# A nanobody against an IrrE N-terminal-like domain protein

The starting design is a nanobody modelled against a largely helical face of an IrrE N-terminal-like domain-containing protein from Microbacteriaceae. None of these binders has been made or assayed; structures and outcomes alike are computed.

Target sequence: MGTYDPYEHAAQLGINVVHRPIRTANGFWYPDHNLIVIRSGMRAVHDRSALAHEIGHAVLGHRDDRPKHETQADRYAALHLIDDDDVARVCAWTQDSAKIAAELGVSGKLWRVWANVRRQQGGDLDQGVA

Starting nanobody: QVQLVESGGGLVQAEGSLRLSCLVSGDIPSGYIEGWYRQAPGKQREFVARINVGGTTKYADSVRGRFTISKDNSKKTLYLQMGSLQPEDTAVYYCRLVYVTIYWGQGTQVTVSS

Structure prediction before any mutation:
């Protein structure tokens, strides 16, 4: 849906991306090996979302998954995968979070992260509600 | 932190050209999405152009073919080359940067006289 391609971005960064049948998470960033591991067998929307999240860890220099680092990686992924103008277009005809996430091509989690970031930044939806 | 400073606005005659610049200052690594928005008097701020990390661009229909977004990563500068300017392009132009939050510049006025 948006114009950001996390596979192209990983390639530009020189980061190796592999898919493995991991169970405990959708992905891992291994800084000492310059490697992202993504859970195999996920639908494309979750695969993209997981890769963007791990790229977030890489570009932010994270070496652990403390809650602050997970929040930052989620914000990075949501803000790169989701464009404002696409949100405006989809939200013009639906308020259903599942439909919105599907139309934007992202996980429901990243849609909620995006909405929260925009609320904290005083987005149009929240500026009058104080 | 991060600051965005626009420049290059001014008064120009219809059919003229301008180049806007946005200097990204502060300690921010690469991997951000950059764009231009504009706001005419009495109107809502609207999308103009965007360039993502991979260099893929998107333009509003009203400016496609007339405006070109580009960036120079070595100078940390985003550009908007505006050609074939019309009076309806008159607005304050803002640069925007997306990373782990959204950053806005202060804006630069573009006025196109007929």
């Amino acid at each position: 849906m948006g114009t950001y391609d996390p596979y192209e971005h990983a390639a530009q960064l020189g980061i190796n991306v592999v898919h493995r049948p991991i169970r405990t998470a959708n992905g891992f960033w291994y800084p000492d090996h310059n490697l992202i591991v993504i859970r195999s067998g996920m639908r494309a929307v979750h695969d993209r979302s997981a890769l963007a999240h791990e790229i977030g860890h890489a570009v932010l220099g994270h070496r652990d998954d403390r809650p602050k680092h997970e929040t930052q990686a989620d914000r990075y992924a949501a803000l790169h995968l989701i464009d404002d103008d696409d949100v405006a277009r989809v939200c013009a005809w639906t308020q259903d979070s599942a439909k919105i996430a599907a139309e934007l091509g992202v996980s429901g989690k990243l849609w909620r992260v995006w909405a929260n970031v925009r609320r904290q930044q005083g987005g149009d939806l929240d500026q009058g509600v104080a | 932190q991060v600051q965005l400073v626009e420049s290059g606005g001014g008064l120009v005659q219809a059919e003229g050209s301008l180049r806007l610049s946005c200097l990204v200052s502060g300690d921010i690594p690469s991997g951000y999405i950059e764009g231009w928005y504009r706001q005419a008097p009495g109107k809502q701020r609207e999308f103009v152009a965007r360039i993502n990390v991979g260099g893929t661009t998107k333009y509003a229909d009203s400016v496609r073919g007339r405006f070109t977004i580009s960036k120079d990563n070595s100078k940390k500068t985003l550009y908007l080359q505006m050609g074939s300017l019309q009076p309806e392009d008159t607005a304050v132009y803002y640069c925007r940067l997306v990373y782990v939050t959204i950053y806005w510049g202060q804006g630069t006025q573009v006025t196109v006289s007929s």

Numbering is sequential along each chain, not by an antibody scheme. In the binder's CDR1 loop, Gly31 and Ile33 meet target His80. In CDR2, Asn52 and Val53 lie against the target's N-terminal stretch, while Arg50 and Lys58 form salt bridges to its aspartates. CDR3 covers target Leu60, Tyr76 and Leu79 and reaches Gln121.

Each mutant is built on and compared with the baseline, the best design so far. Edited residues always belong to the binder.

## 1. Val53 to Pro and Val98 to Thr

Val53 rests against target Tyr4 and His9, and Val98, in CDR3, against target Leu79. The mutant is a better predicted binder and becomes the baseline.

Both new residues keep those contacts, and Pro53 adds target His80. Binder Asn52 now meets target Tyr4, the backbone of binder Gly54 hydrogen-bonds to target Gln12, and binder Lys58 pairs with target Asp83. Proline may stiffen CDR2 in a useful shape, though neither edit can be credited alone.

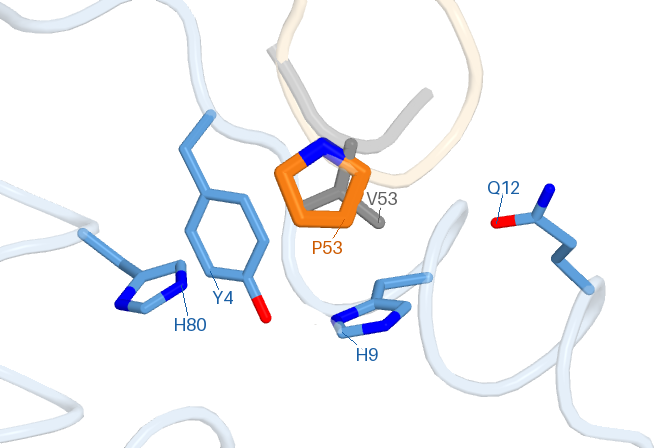
Val53 to Pro, with the old side chain gray, the new one orange, and target Tyr4, His9, Gln12 and His80 blue. Throughout, dashed lines are the polar contacts of just the one model drawn; the discussion ignores those that don't recur across predictions.

## 2. Thr56 to Ile and Val100 to Met

Thr56, in CDR2, grazes target Thr3 and Glu8, while Val100, in CDR3, sits against target Leu60, Gln72 and Tyr76. This mutant ranks far lower, and the baseline stands.

Ile56 stays peripheral, and Met100 lacks the Tyr76 contact. The backbone bond to target Gln12 moves from binder Gly54 to Pro53, and binder Lys58 loses target Asp83. The longer methionine may fit poorly, but the two effects cannot be separated.

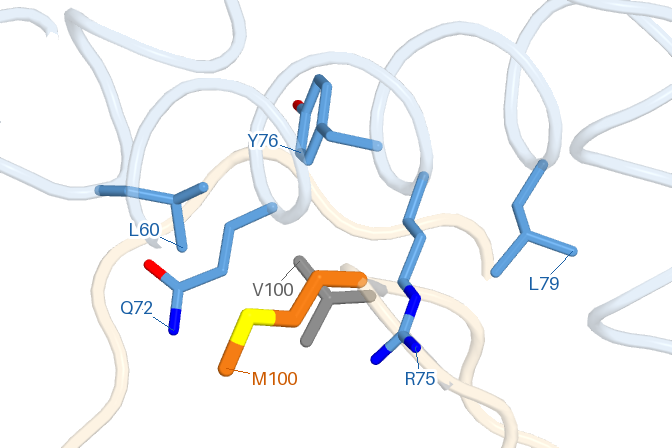
Val100 to Met beside target Leu60, Gln72, Arg75, Tyr76 and Leu79.

## 3. Pro29 to Asn and Ile33 to Leu

In CDR1, Pro29 brushes target Val59 and Ile33 leans on target His80. The predicted effect is strongly negative, so neither edit is kept.

Asn29 has no lasting contact, Leu33 still meets His80, and binder Ile102 loses a backbone hydrogen bond to target Gln121. These modest changes do not explain so large a drop.

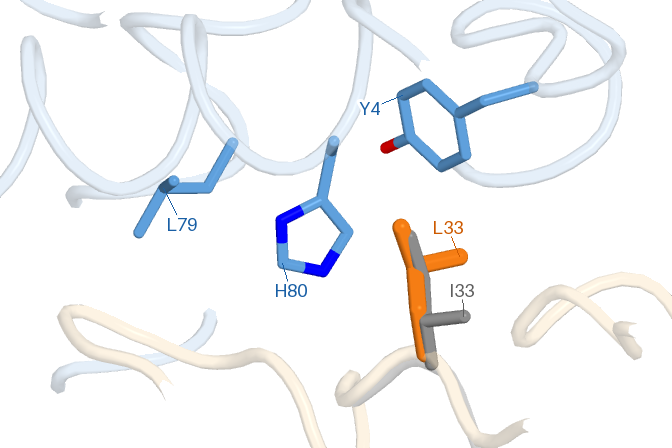
Ile33 to Leu near target Tyr4, Leu79 and His80.

## 4. Glu34 to Ala and Gly54 to Ile

Glu34, in CDR1, has no consistent partner on the target, and Gly54 offers only its backbone bond to target Gln12. The mutant ranks higher, and both edits are carried forward.

Ile54 keeps that bond and lays its side chain across target Tyr4, Asp5, Glu8, His9 and Gln12. Binder Asn52 and Pro53 lose their Tyr4 contacts, and Asn52 also loses a hydrogen bond to target Thr3. Even polar side chains offer carbon surface, so isoleucine plausibly fills space that glycine leaves empty. Ala34 stays off the interface but could contribute indirectly.

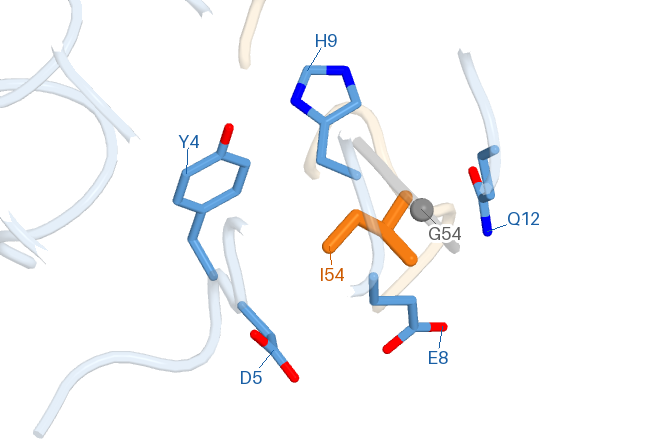
Gly54 to Ile among target Tyr4, Asp5, Glu8, His9 and Gln12.

## 5. Pro29 to Ser

In this baseline, Pro29 lies against target Val59. By the model, the mutant is more likely to bind, and it becomes the new baseline.

Ser29 only skims Val59, and binder Val100 loses its contact with target Tyr76, so the contacts do not account for the gain. Removing the proline ring may let CDR1 relax.

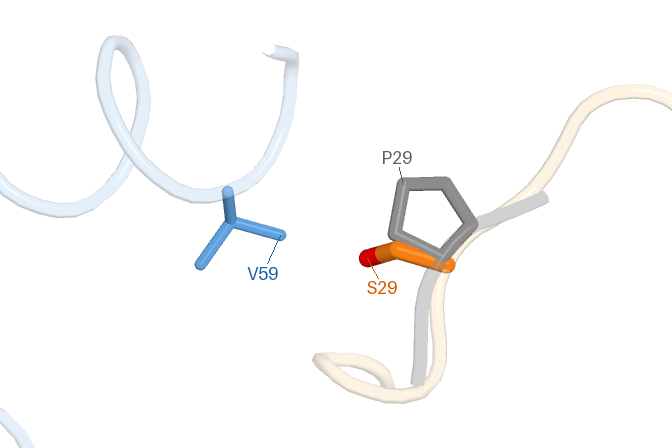
Pro29 to Ser next to target Val59.

## 6. Ser29 to Leu and Asn52 to Asp

Ser29 lightly touches target Val59, and Asn52 hydrogen-bonds to the backbone of target Thr3. The result is a far poorer predicted binder and is set aside.

The mutant cannot be placed reliably on the target, so its contacts are unknown. Aspartate lacks asparagine's hydrogen-bond donor and brings negative charge toward an acidic surface, which could matter, but Leu29 may share the blame.

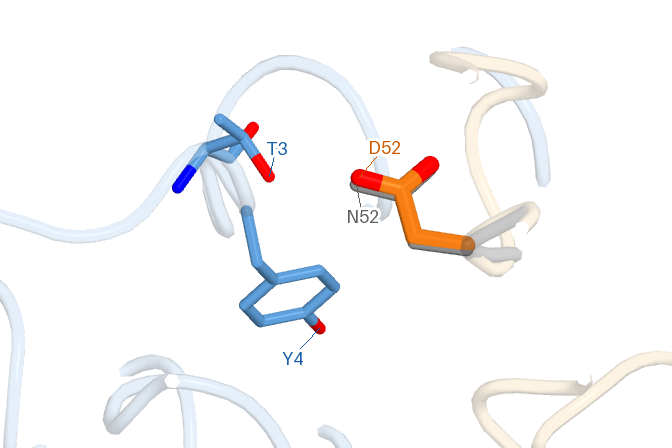
Asn52 to Asp near target Thr3 and Tyr4, with the mutant laid onto the earlier design's pose.

## 7. Tyr99 to Pro

Tyr99, in CDR3, spreads over target Val59, Leu60 and Tyr76. The mutant ranks far lower, and tyrosine stays.

Pro99 makes no persistent contact, and the nanobody shifts. The backbone bonds from binder Gly31 to target Tyr76 and from binder Ile54 to target Gln12 break. Proline probably both uncovers a hydrophobic patch and distorts the loop.

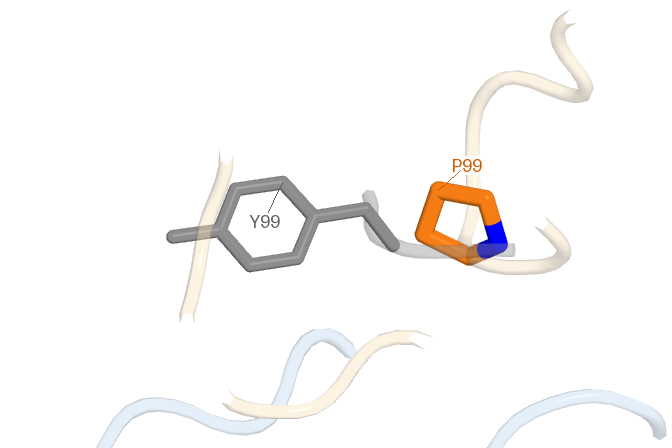
Tyr99 to Pro, with the old binder laid onto the new pose and no target residue close enough to draw.

## 8. Gly31 to Ala

The backbone of Gly31 hydrogen-bonds to target Tyr76 and His80. The predicted effect is roughly neutral, and the baseline keeps glycine.

Ala31 preserves these bonds and reaches target Val59, while binder Tyr99 trades its packing against Val59 for a hydrogen bond to that residue's backbone. There seems to be room for a methyl group, without net benefit.

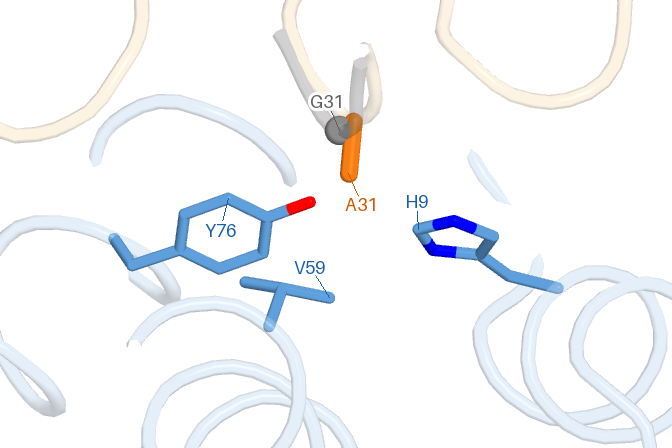
Gly31 to Ala near target His9, Val59 and Tyr76.

## 9. Tyr32 to Arg and Ile54 to Leu

Tyr32, in CDR1, just reaches target His80, while Ile54 nestles among target Asp5, Glu8, His9 and Gln12. The model finds this mutant much less likely to bind, and both edits are dropped.

The nanobody repositions, with Leu54 against target Asp86 and Val90 and Arg32 grazing target Met1. Either leucine's different branching or the added charge might unsettle the original fit.

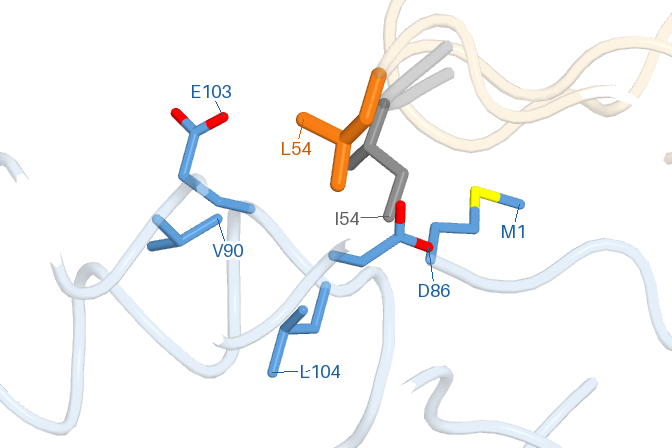
Ile54 to Leu near target Met1, Asp86, Val90, Glu103 and Leu104, with the old binder laid onto the new pose.

## 10. Arg96 to Tyr and Thr101 to Glu

In CDR3, Arg96 forms a salt bridge with target Asp84, though it lies near the similarly charged target Arg118. Thr101 hydrogen-bonds to target Gln121. Together the edits have a large negative predicted effect, and the baseline holds.

The binder moves, placing Tyr96 on target Ala88 and Glu101 on target Gln95, and binder Ile54 leaves target Gln12. One or both of the original polar links probably help position the nanobody.

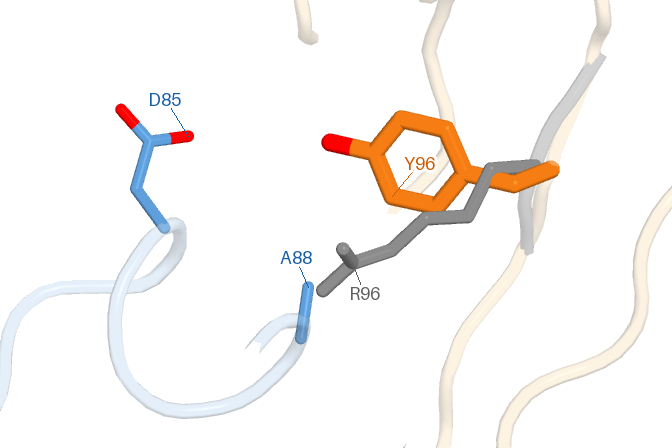
Arg96 to Tyr near target Asp85 and Ala88, with the old binder laid onto the new pose.

## 11. Pro53 to Arg

Pro53 contacts target Tyr4, His9 and His80 in the current baseline. Arginine gives a much poorer predicted binder and is not adopted.

Arg53 keeps Tyr4 and His9, loses His80 and hydrogen-bonds to target Gln12. Its neighbour Ile54 loses its own bond to Gln12 and its packing against target Glu8 and His9. The long side chain appears to disrupt a spot suited to compact residues.

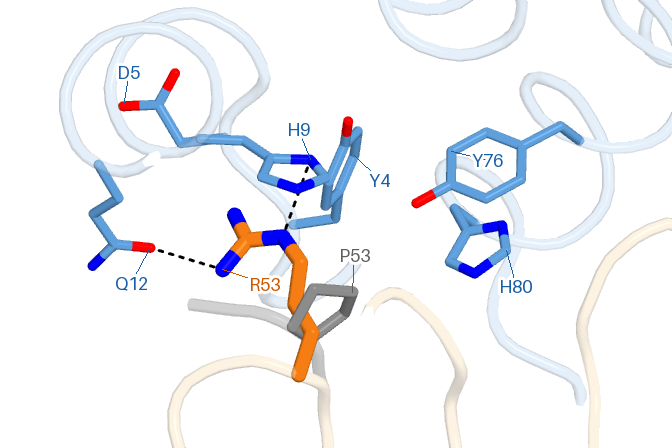
Pro53 to Arg among target Tyr4, Asp5, His9, Gln12, Tyr76 and His80.

## 12. Ile54 to Lys

Ile54 covers target Asp5, Glu8, His9 and Gln12, with a backbone bond to the last. The mutant ranks far below the baseline and is discarded.

Lys54 engages only Glu8, through packing and a salt bridge, and the backbone bond to Gln12 passes to binder Pro53. This lone edit suggests that a charge pair cannot replace isoleucine's broad, close fit.

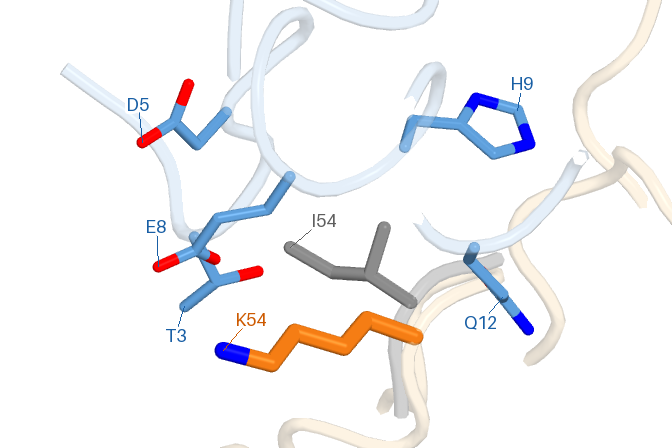
Ile54 to Lys beside target Thr3, Asp5, Glu8, His9 and Gln12.

## 13. Tyr32 to Gly and Arg50 to Trp

Tyr32 has a glancing contact with target His80. Arg50 lies along target Asp83 and forms salt bridges with it and Asp85. The mutant is a poorer predicted binder, leaving the baseline unchanged.

Gly32 still grazes His80, while Trp50 merely brushes target Thr3 and Asp83. Binder Lys58 picks up a salt bridge to Asp83, perhaps partly compensating. Losing arginine's charge is a plausible cause, although glycine could also loosen CDR1.

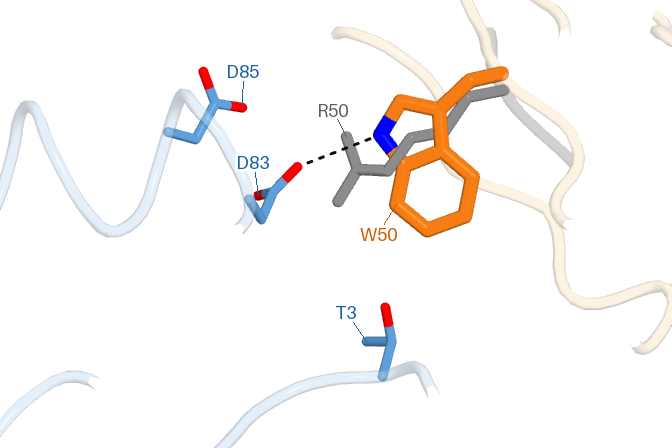
Arg50 to Trp near target Thr3, Asp83 and Asp85.

## 14. Tyr32 to Gln and Ile54 to Arg

Tyr32 sits at the edge of target His80, and Ile54 occupies its patch between target Asp5 and Gln12. This mutant is far less likely to bind, by the model, and is not kept.

Gln32 remains marginal, and Arg54 retains only target Glu8, forming a salt bridge. Binder Pro53 loses His80, while binder Ile102 gains target Leu79. The resemblance to Lys54 points to position 54, without clearing Gln32.

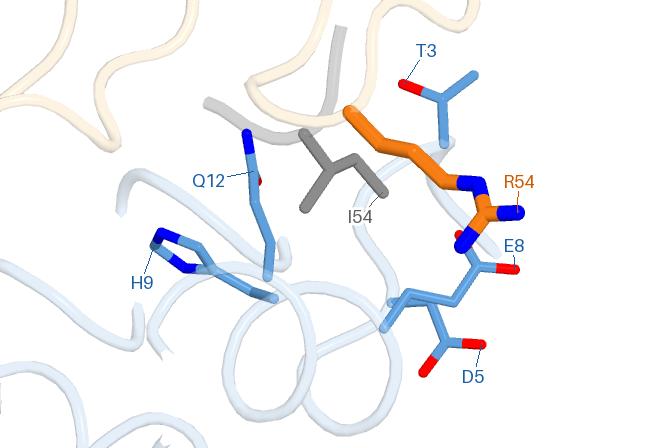
Ile54 to Arg beside target Thr3, Asp5, Glu8, His9 and Gln12.

## 15. Ile54 to Phe and Arg96 to Glu

Ile54 again starts against target Asp5, Glu8, His9 and Gln12, and Arg96 pairs with target Asp84. The predicted effect is sharply negative, and the baseline stays.

Phe54 swaps Asp5 for target Tyr4 and loses the backbone bond to Gln12. Glu96 finds no stable partner, while binder Ile102 gains target Leu79. The ring may be too bulky, glutamate may be repelled by Asp84, or both.

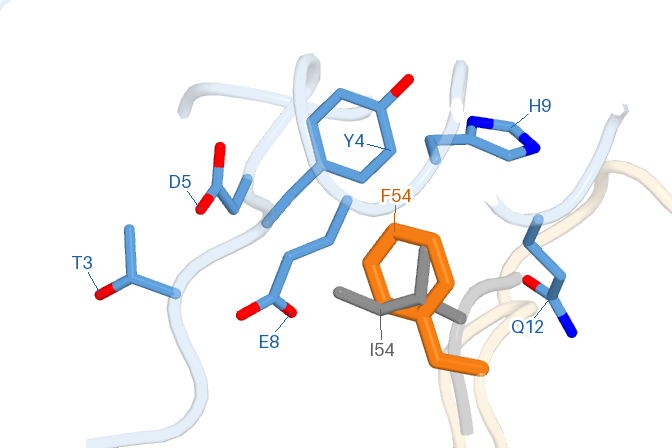
Ile54 to Phe among target Thr3, Tyr4, Asp5, Glu8, His9 and Gln12.

## The final design and what the target wants

The best design is mutant 5, a far better predicted binder than the start, with a confidently modelled interface. It carries Pro29 to Ser, Glu34 to Ala, Val53 to Pro, Gly54 to Ile and Val98 to Thr.

Final nanobody: QVQLVESGGGLVQAEGSLRLSCLVSGDISSGYIAGWYRQAPGKQREFVARINPIGTTKYADSVRGRFTISKDNSKKTLYLQMGSLQPEDTAVYYCRLTYVTIYWGQGTQVTVSS

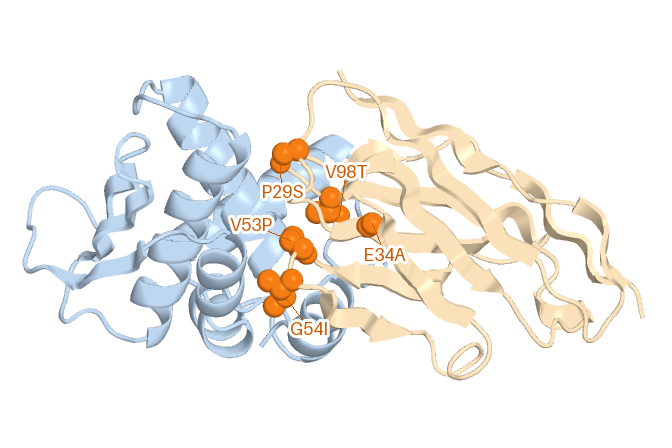
The whole final complex, with the target pale blue, the binder pale orange and side chains that differ from the start as orange spheres.

The predictions favor compact nonpolar residues in CDR2: Pro53 against target Tyr4, His9 and His80, and Ile54 across the patch around target Glu8, with its backbone bonded to Gln12. They also favor keeping the binder's aromatic Tyr99 over target Val59, Leu60 and Tyr76. In CDR1, serine is preferred to proline at 29, and either glycine or alanine at 31 preserves the backbone bonds.

Positive charge appears useful where binder Arg50, Lys58 and Arg96 face target Asp83 to Asp85, and a neutral hydrogen-bonding group seems to suit binder positions 52 and 101. That evidence comes only from contacts and paired edits.

The predictions argue against arginine at 53, long cationic side chains at 54 and proline at 99. Leucine and phenylalanine at 54 also fare badly, though only alongside other edits, which suggests that this site needs a particular shape as well as a nonpolar surface.